The target is a cytosine-specific methyltransferase.

Target sequence: MQPMQVTSPDAKCRVQKKKEGEKMVKLLSLFSGIGAFEKALTNLGIPFDLVAYCEFDKYASKAYSAIHNVPESMNLGDITKVDEKTLPQNIDLVTYGFPCQPFSQAGKQEGFEDSKGRGNLFFDALRVIQHCQPKIAIAENVKNLTSPRFKNEFATVLQCLTDAGYNNYWKVLDAKDYDLAQHRERVIVVSIRKDIDTGRFEFPKPVKLLKCLYDYLESEVDEKYYIPDEKAKALISQLKEKMISNAIRVGGGTVQ

Starting minibinder sequence: MKRKIDIEEMILIAIMAVLLGPDSPEFEEILRQFVKNAYGLSDDDEEEIDKYVEELKEVLGLN

Predicted starting complex, target first:
Amino acid sequence: MQPMQVTSPDAKCRVQKKKEGEKMVKLLSLFSGIGAFEKALTNLGIPFDLVAYCEFDKYASKAYSAIHNVPESMNLGDITKVDEKTLPQNIDLVTYGFPCQPFSQAGKQEGFEDSKGRGNLFFDALRVIQHCQPKIAIAENVKNLTSPRFKNEFATVLQCLTDAGYNNYWKVLDAKDYDLAQHRERVIVVSIRKDIDTGRFEFPKPVKLLKCLYDYLESEVDEKYYIPDEKAKALISQLKEKMISNAIRVGGGTVQ
Amino acid sequence: MKRKIDIEEMILIAIMAVLLGPDSPEFEEILRQFVKNAYGLSDDDEEEIDKYVEELKEVLGLN
């Protein structure tokens, strides 16, 4: 099959990245999987300089390497064995999708020590973040991390990031609100280093919901779809807008 | 010619406003490219691009 490059990608791509003088996002990818944020950066046309990726599963690493056209030698492998002191401290963005696990599976100490490779891998990501001090860190996890079952774990995650020097913003996002084909509810935690946080960050409003409501209102078709339900839907949209704006001020899922 | 918006893309756009500054030319170019791709527009559609960039800024809370 036709090769995707006309020349050796290692020789040309590496040199041209440095000489362009562009503002490159320096990215460190932890628990990388197939690299959803890397794909998003590429789709947006945002140039980035991958510092490293970290993925324990060899098949996922091969997929990551093929998808993003990077050598597997950039894989840090097992995060529990990563010496964070070897990583640079001028990183713009860290992404990490740590596993959702109880801290207290073998007693209180395992929730904070995380020393035996079977503890919570959040603390290994935290060790890296504490050293590298990225401008922004993005955690991704299953919605259940925000449930009562994991209340102590989630509170600990947020407090640890605060103690590391970050303001934290979190929200449970549903993929259907962004016109995605697959239903996927995830909690996203955006941690902004305090020295750069202006307080203006907001999670984007749901685009799909707004478009669907707009298209529905223009439909002007039938009395059975008329005013009582549509007026209620419009009012609910206004209340949702207020509730999103107020979530930063009144707390709930937002940490300052 | 609309394409589906990835959740990671929306989050990254909001984050790039923080990293680059919401008034920087680099961030403005990110918004313009996103709008062009999302609505299937070309450089010839400058007025329509400008309109949708302003709408996107509203969605991001940047106005």
């Amino acid at each position: 099959m036709q090769p995707m490059q006309v020349t050796s990608p290692d020789a040309k791509c590496r040199v041209q990245k440095k000489k362009e003088g562009e503002k490159m996002v320096k990215l460190l990818s932890l628990f990388s999987g197939i690299g959803a944020f890397e794909k998003a950066l590429t789709n947006l046309g945002i140039p980035f300089d991958l510092v490293a990726y970290c993925e324990f599963d060899k098949y996922a690493s091969k997929a990551y390497s093929a998808i993003h056209n990077v050598p597997e030698s950039m894989n840090l492998g097992d995060i529990t064995k990563v010496d964070e002191k070897t990583l640079p401290q001028n990183i713009d963005l860290v992404t990490y999708g740590f596993p959702c696990q109880p801290f207290s599976q073998a007693g209180k100490q395992e929730g904070f020590e995380d020393s035996k490779g079977r503890g919570n891998l959040f603390f290994d990501a935290l060790r890296v973040i504490q050293h590298c001090q990225p401008k922004i860190a993005i955690a991704e996890n299953v919605k259940n991390l925000t449930s009562p079952r994991f209340k102590n774990e989630f509170a600990t995650v947020l407090q640890c990031l605060t103690d590391a020097g970050y303001n934290n913003y979190w929200k449970v996002l549903d993929a259907k609100d962004y016109d995605l084909a697959q239903h996927r509810e995830r909690v996203i935690v955006v941690s902004i280093r305090k020295d750069i946080d202006t307080g203006r960050f907001e999670f984007p409003k749901p685009v799909k919901l707004l478009k669907c409501l707009y298209d529905y209102l223009e439909s002007e078709v039938d009395e059975k779809y008329y005013i009582p339900d549509e007026k209620a839907k419009a009012l609910i949209s206004q209340l949702k807008e207020k509730m999103i704006s107020n979530a930063i001020r009144v707390g709930g899922g937002t940490v300052q | 010619m609309k394409r589906k918006i990835d959740i990671e893309e929306m989050i990254l756009i909001a984050i790039m406003a923080v990293l680059l500054g919401p008034d920087s030319p680099e961030f403005e170019e990110i918004l313009r490219q996103f709008v062009k791709n999302a609505y299937g527009l070309s450089d010839d559609d400058e007025e329509e691009i400008d309109k949708y960039v302003e709408e996107l800024k509203e969605v991001l809370g940047l106005n």

All structures and binding effects described here are computed predictions rather than measurements.

## Trial 1: I13L

With I13L in binder helix 1, the modelled interface improves. Both isomers contact target L44, and binder E55 gains a contact with target L213. Leucine's branching may suit this hydrophobic spot better, although the local contacts do not show why. The variant becomes the parent, on which further replacements are made.

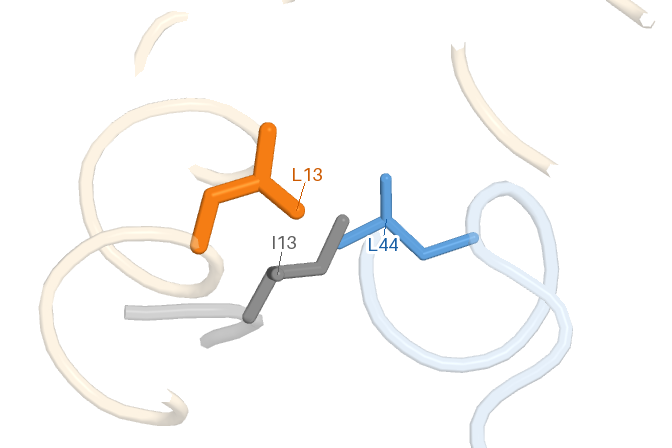
I13L beside target L44, with the old side chain in gray, the new one in orange and the target in blue. Only one of the repeated predictions is pictured each time, with dashes for its possible hydrogen bonds; the description keeps to bonds found in a majority of the models.

## Trial 2: L13Y

L13Y ranks far lower than the parent. Tyrosine still meets target L44, but the binder moves, and its M10, Y39 and E55 lose contact with target Y178, Y214 and L213, respectively. The larger ring probably cannot fit without displacing the binder. L13 is retained.

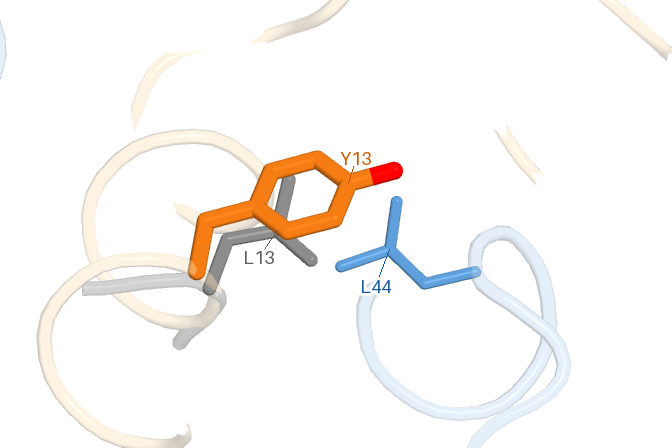
L13Y beside target L44.

## Trial 3: M10R/G40D

M10R/G40D, in helix 1 and a loop, is predicted to impair binding. Arginine keeps methionine's contacts with target Y178 and P204 but loses L210, while position 40 has no persistent partner in either form. The binder resettles, separating its A14 from target P204 and its Y39 from target Y214. A charge among nonpolar residues is a plausible cause, although neither replacement is isolated. Both are discarded.

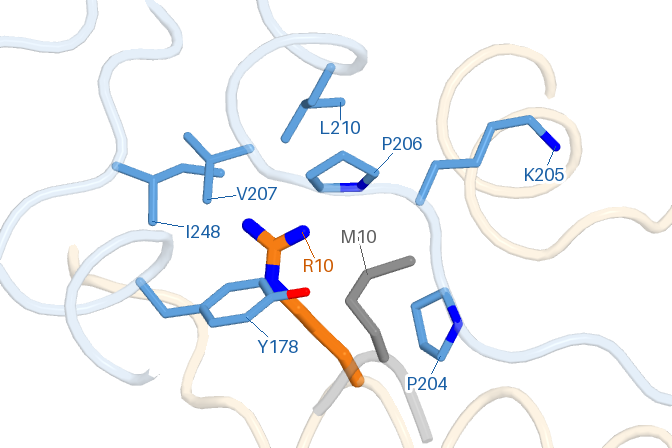
M10R among target Y178, P204, V207 and L210.

## Trial 4: V59I

V59I, in helix 3, ranks level with the parent. The backbone hydrogen bond with target K205 persists, and the larger side chain exchanges target L209 for P204, K205 and V207. As the binder moves, its Y39 and E55 lose target Y214 and L213, perhaps offsetting the gains. V59 stays.

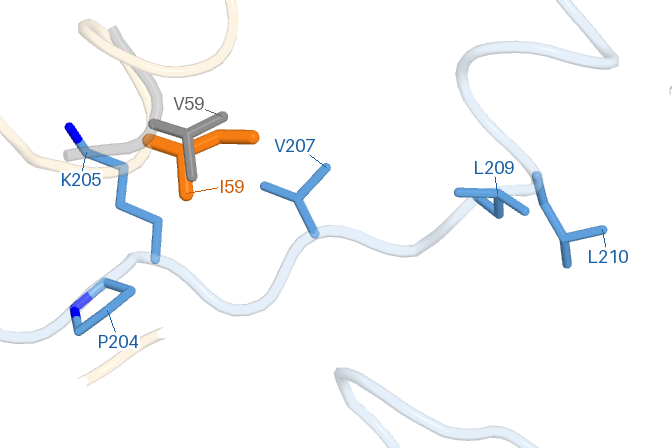
V59I near target P204, K205, V207 and L209.

## Trial 5: P22N/Y39L

P22N/Y39L leaves predicted affinity essentially unchanged. Loop position 22 only grazes target R200 with either side chain. In helix 2, leucine gives up tyrosine's contacts with target L213 and Y214, while the repositioned binder brings its M16 and L20 against target M24. These hydrophobic losses and gains may cancel. The parent is kept.

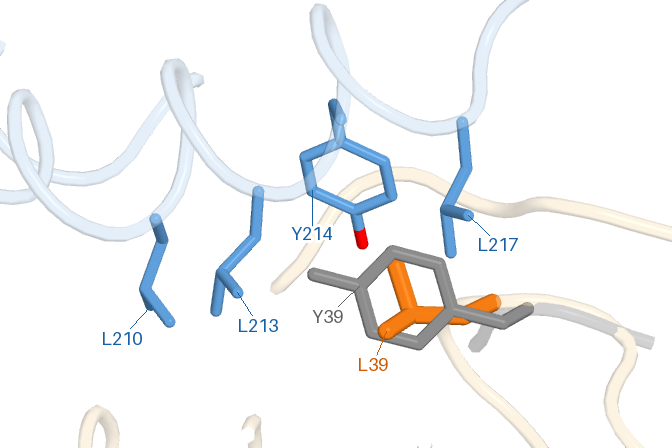
Y39L near target L210, L213, Y214 and L217.

## Trial 6: N37S/Y39F

N37S/Y39F, both in helix 2, is superior by the score. Serine drops asparagine's marginal contact with target N43, and phenylalanine keeps target Y214 but not L213. Binder I11 gains target F37, whereas binder E55 loses target L213. Keeping the ring without its hydroxyl may suit this largely nonpolar patch, but neither replacement can be credited alone. Both are carried forward.

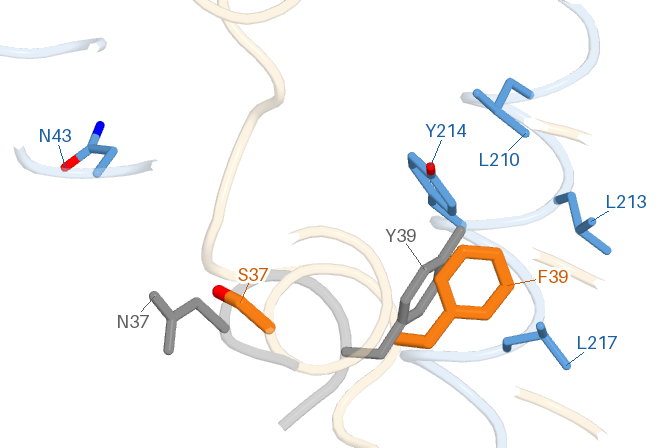
N37S/Y39F with target N43, L210, L213 and Y214.

## Trial 7: L60K

Predicted affinity is lower with L60K in helix 3. Leucine rests against target P204, whereas lysine contacts target E202. The binder moves, its E58 and V59 lose their backbone hydrogen bonds to target K205, and its I11 loses target F37. Approaching an acidic residue apparently does not repay the lost nonpolar contacts and backbone pairing. L60 stays.

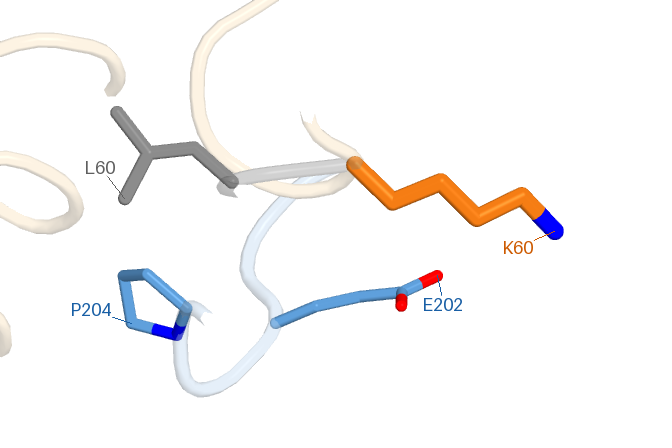
L60K with target E202 and P204.

## Trial 8: E55A

E55A, in helix 3, ranks higher than the parent. Glutamate contacts target L210, while alanine meets target L213. Binder E48, E54 and L56 gain target Y214, L217 and L210, respectively, although binder E58 loses its backbone hydrogen bond to target K205. A small, uncharged, helix-favoring residue probably lets the helix settle along this hydrophobic surface. The variant is the new parent.

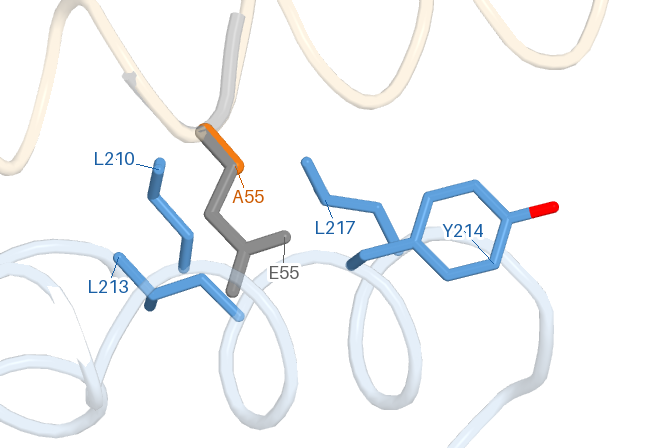
E55A near target L210, L213, Y214 and L217, with the old binder superposed on the new pose.

## Trial 9: M10R/L19F

With M10R/L19F in helix 1, the modelled interface deteriorates sharply. This is despite arginine forming a salt bridge with target D179 and hydrogen bonds to the backbone of target K205 and V207. Phenylalanine keeps target I136 and trades K135 for I192 and I196. The binder is displaced, and its A14, M16 and V18 lose target F201, V25 and I136. The new contacts may come at the expense of helix 1's fit, though the two replacements' effects cannot be separated. Neither is kept.

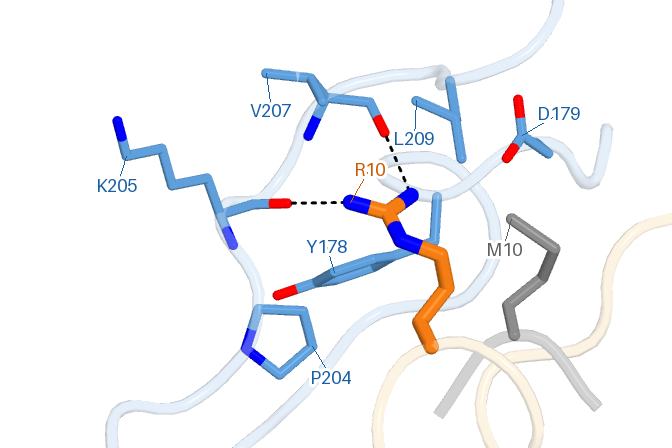
M10R with target Y178, D179, K205 and V207.

## Trial 10: I7L/I15V

I7L/I15V, in helix 1, is comparable to the parent by the score. Position 7 still contacts target L173 and Y178, and the smaller valine still reaches target I136, I138 and V190. Binder E58 regains its backbone hydrogen bond to target K205 without evident benefit. Both sites seem to tolerate these conservative aliphatic changes. The parent stands.

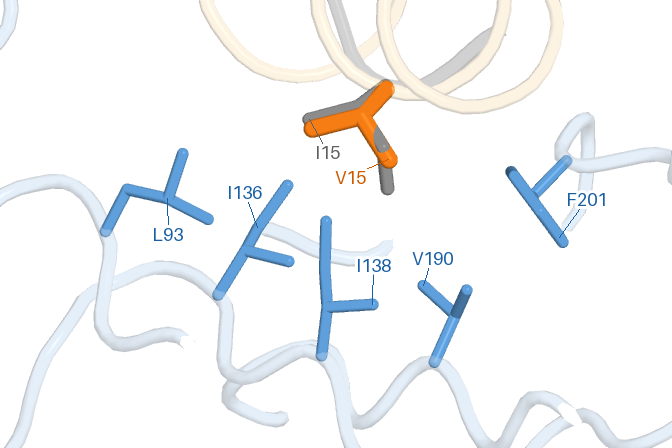
I15V among target I136, I138 and V190.

## Trial 11: E9Y/L13K

E9Y/L13K is predicted to impair binding severely. In the parent, binder E9 contacts target A40 and L44, and binder L13 also meets L44. The variant cannot be placed reliably on the target, so its contacts are unknown. A bulky ring and a positive charge beside target L44 may disrupt the seating of helix 1, but either could be responsible. Both are discarded.

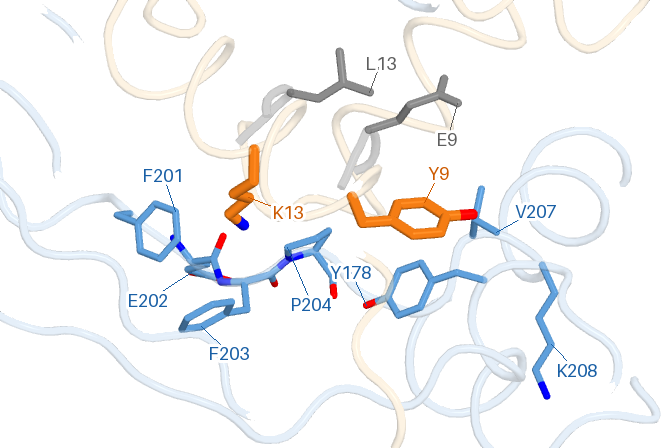
The E9Y/L13K variant superposed on the parent's pose, with target Y178, F201, P204 and V207 among the residues drawn.

## Trial 12: E58V

E58V, in helix 3, makes little difference to predicted affinity. Glutamate contacts target L239, and valine contacts target L213 instead. Exchanging one leucine partner for another appears to offer no net advantage, and E58 remains.

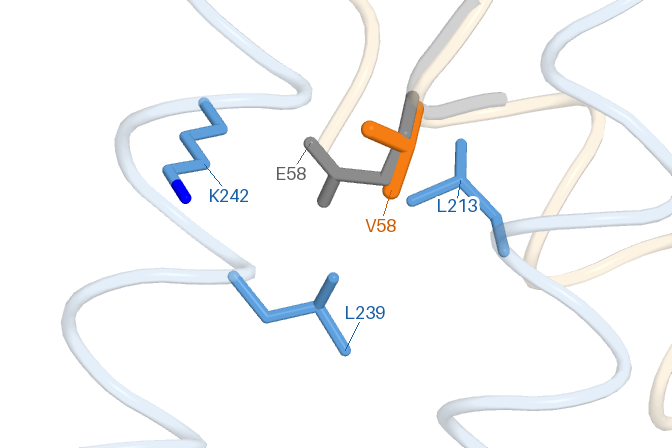
E58V with target L213, L239 and K242.

## Trial 13: I7L

I7L alone ranks about the same as the parent. Leucine preserves isoleucine's contacts with target L173 and Y178, suggesting that branching matters little here. The replacement is not adopted.

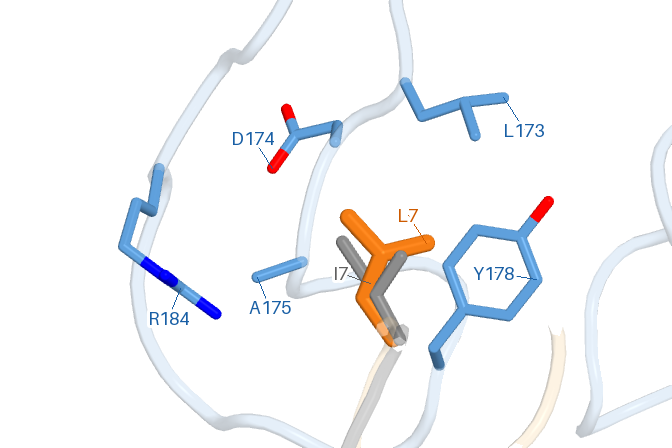
I7L beside target L173, A175 and Y178.

## Trial 14: L12Y

L12Y, in helix 1, is far inferior by the score. Leucine sits among target F37, A40, L41 and L44. Tyrosine exchanges L44 for target L93, and binder I11 loses target F37. This hydrophobic pocket probably accommodates a rigid ring and polar hydroxyl poorly. L12 is retained.

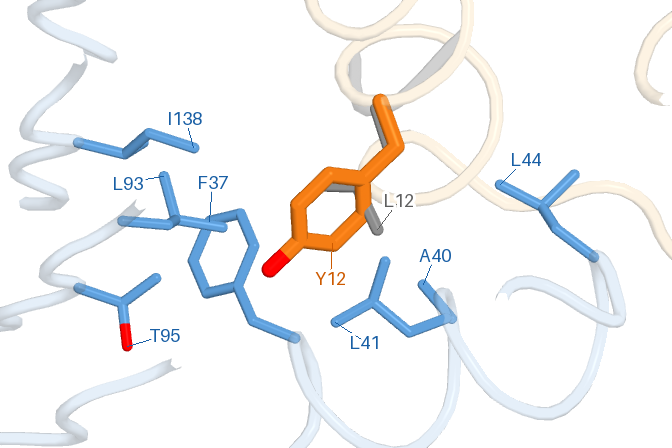
L12Y among target F37, A40, L41, L44 and L93.

## Trial 15: L12M

With L12M, the modelled interface is about as favorable as the parent's. Methionine keeps target F37, L41 and L44 and exchanges A40 for L93. Binder E8 gains a salt bridge with target R184, and binder V59 reaches target L209. A flexible nonpolar chain seems to adapt to the pocket where tyrosine does not. The parent is unchanged.

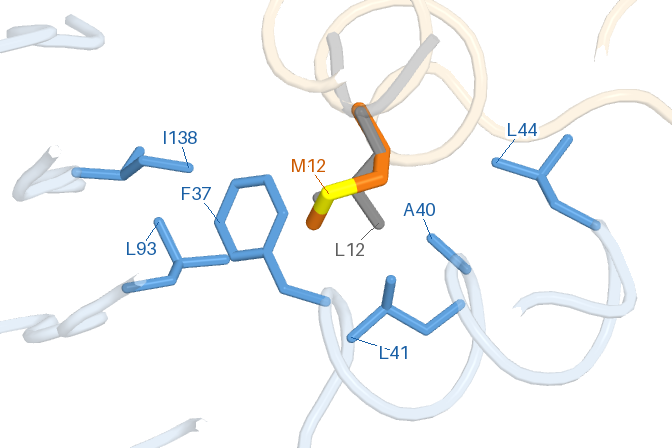
L12M among target F37, A40, L41, L44 and L93.

## Trial 16: I7L/A38V

I7L/A38V is predicted to have little effect on binding. Position 7 again keeps target L173 and Y178, and position 38 in helix 2 makes no lasting target contact with either side chain. Binder E48 loses target Y214 at no apparent cost. Neither replacement is carried forward.

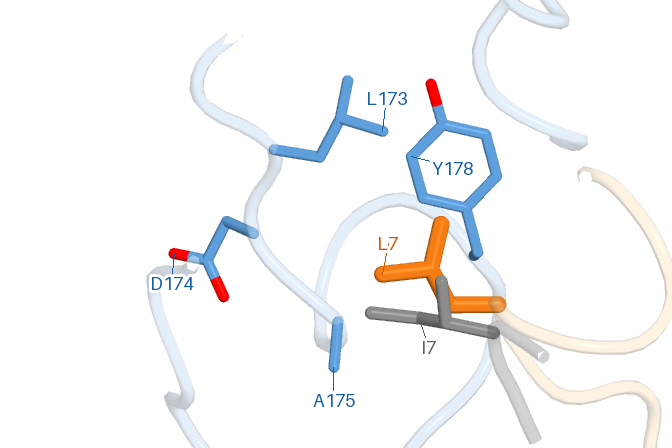
I7L near target L173, D174, A175 and Y178.

## Final design and target preferences

The best design is the trial 8 variant, which carries I13L/N37S/Y39F/E55A. It ranks far higher than the starting design, and its interface is predicted with confidence.

Final sequence: MKRKIDIEEMILLAIMAVLLGPDSPEFEEILRQFVKSAFGLSDDDEEEIDKYVEALKEVLGLN

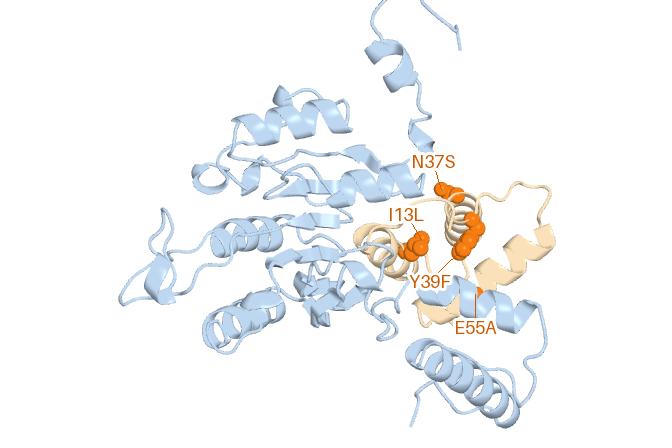
The final complex, with the target in pale blue, the binder in pale orange and side chains that differ from the start as orange spheres.

The predictions favor a binder whose helix 1 presents mainly aliphatic side chains. Binder I7, M10 and I11 cover target L173, Y178, P204 and I188. Binder L12 and L13 engage the target helix spanning F37 to L44, and binder I15, V18 and L19 gather around target I136. Position 13 favors leucine, position 12 accepts leucine or methionine, and position 7 accepts isoleucine or leucine. Valine at position 15 is tolerated alongside I7L.

A second surface, target L210, L213, Y214 and L217, favors a small nonpolar residue at binder position 55, together with binder F39, which is tested only with S37. Nearby, binder V59 pairs with the backbone of target K205, an arrangement that binder L60 appears to support.

The predictions disfavor tyrosine at binder positions 12 and 13, lysine at 60, the E9Y/L13K pair and both combinations containing M10R. Overall, they favor close nonpolar fit over added bulk or charge at these hydrophobic sites.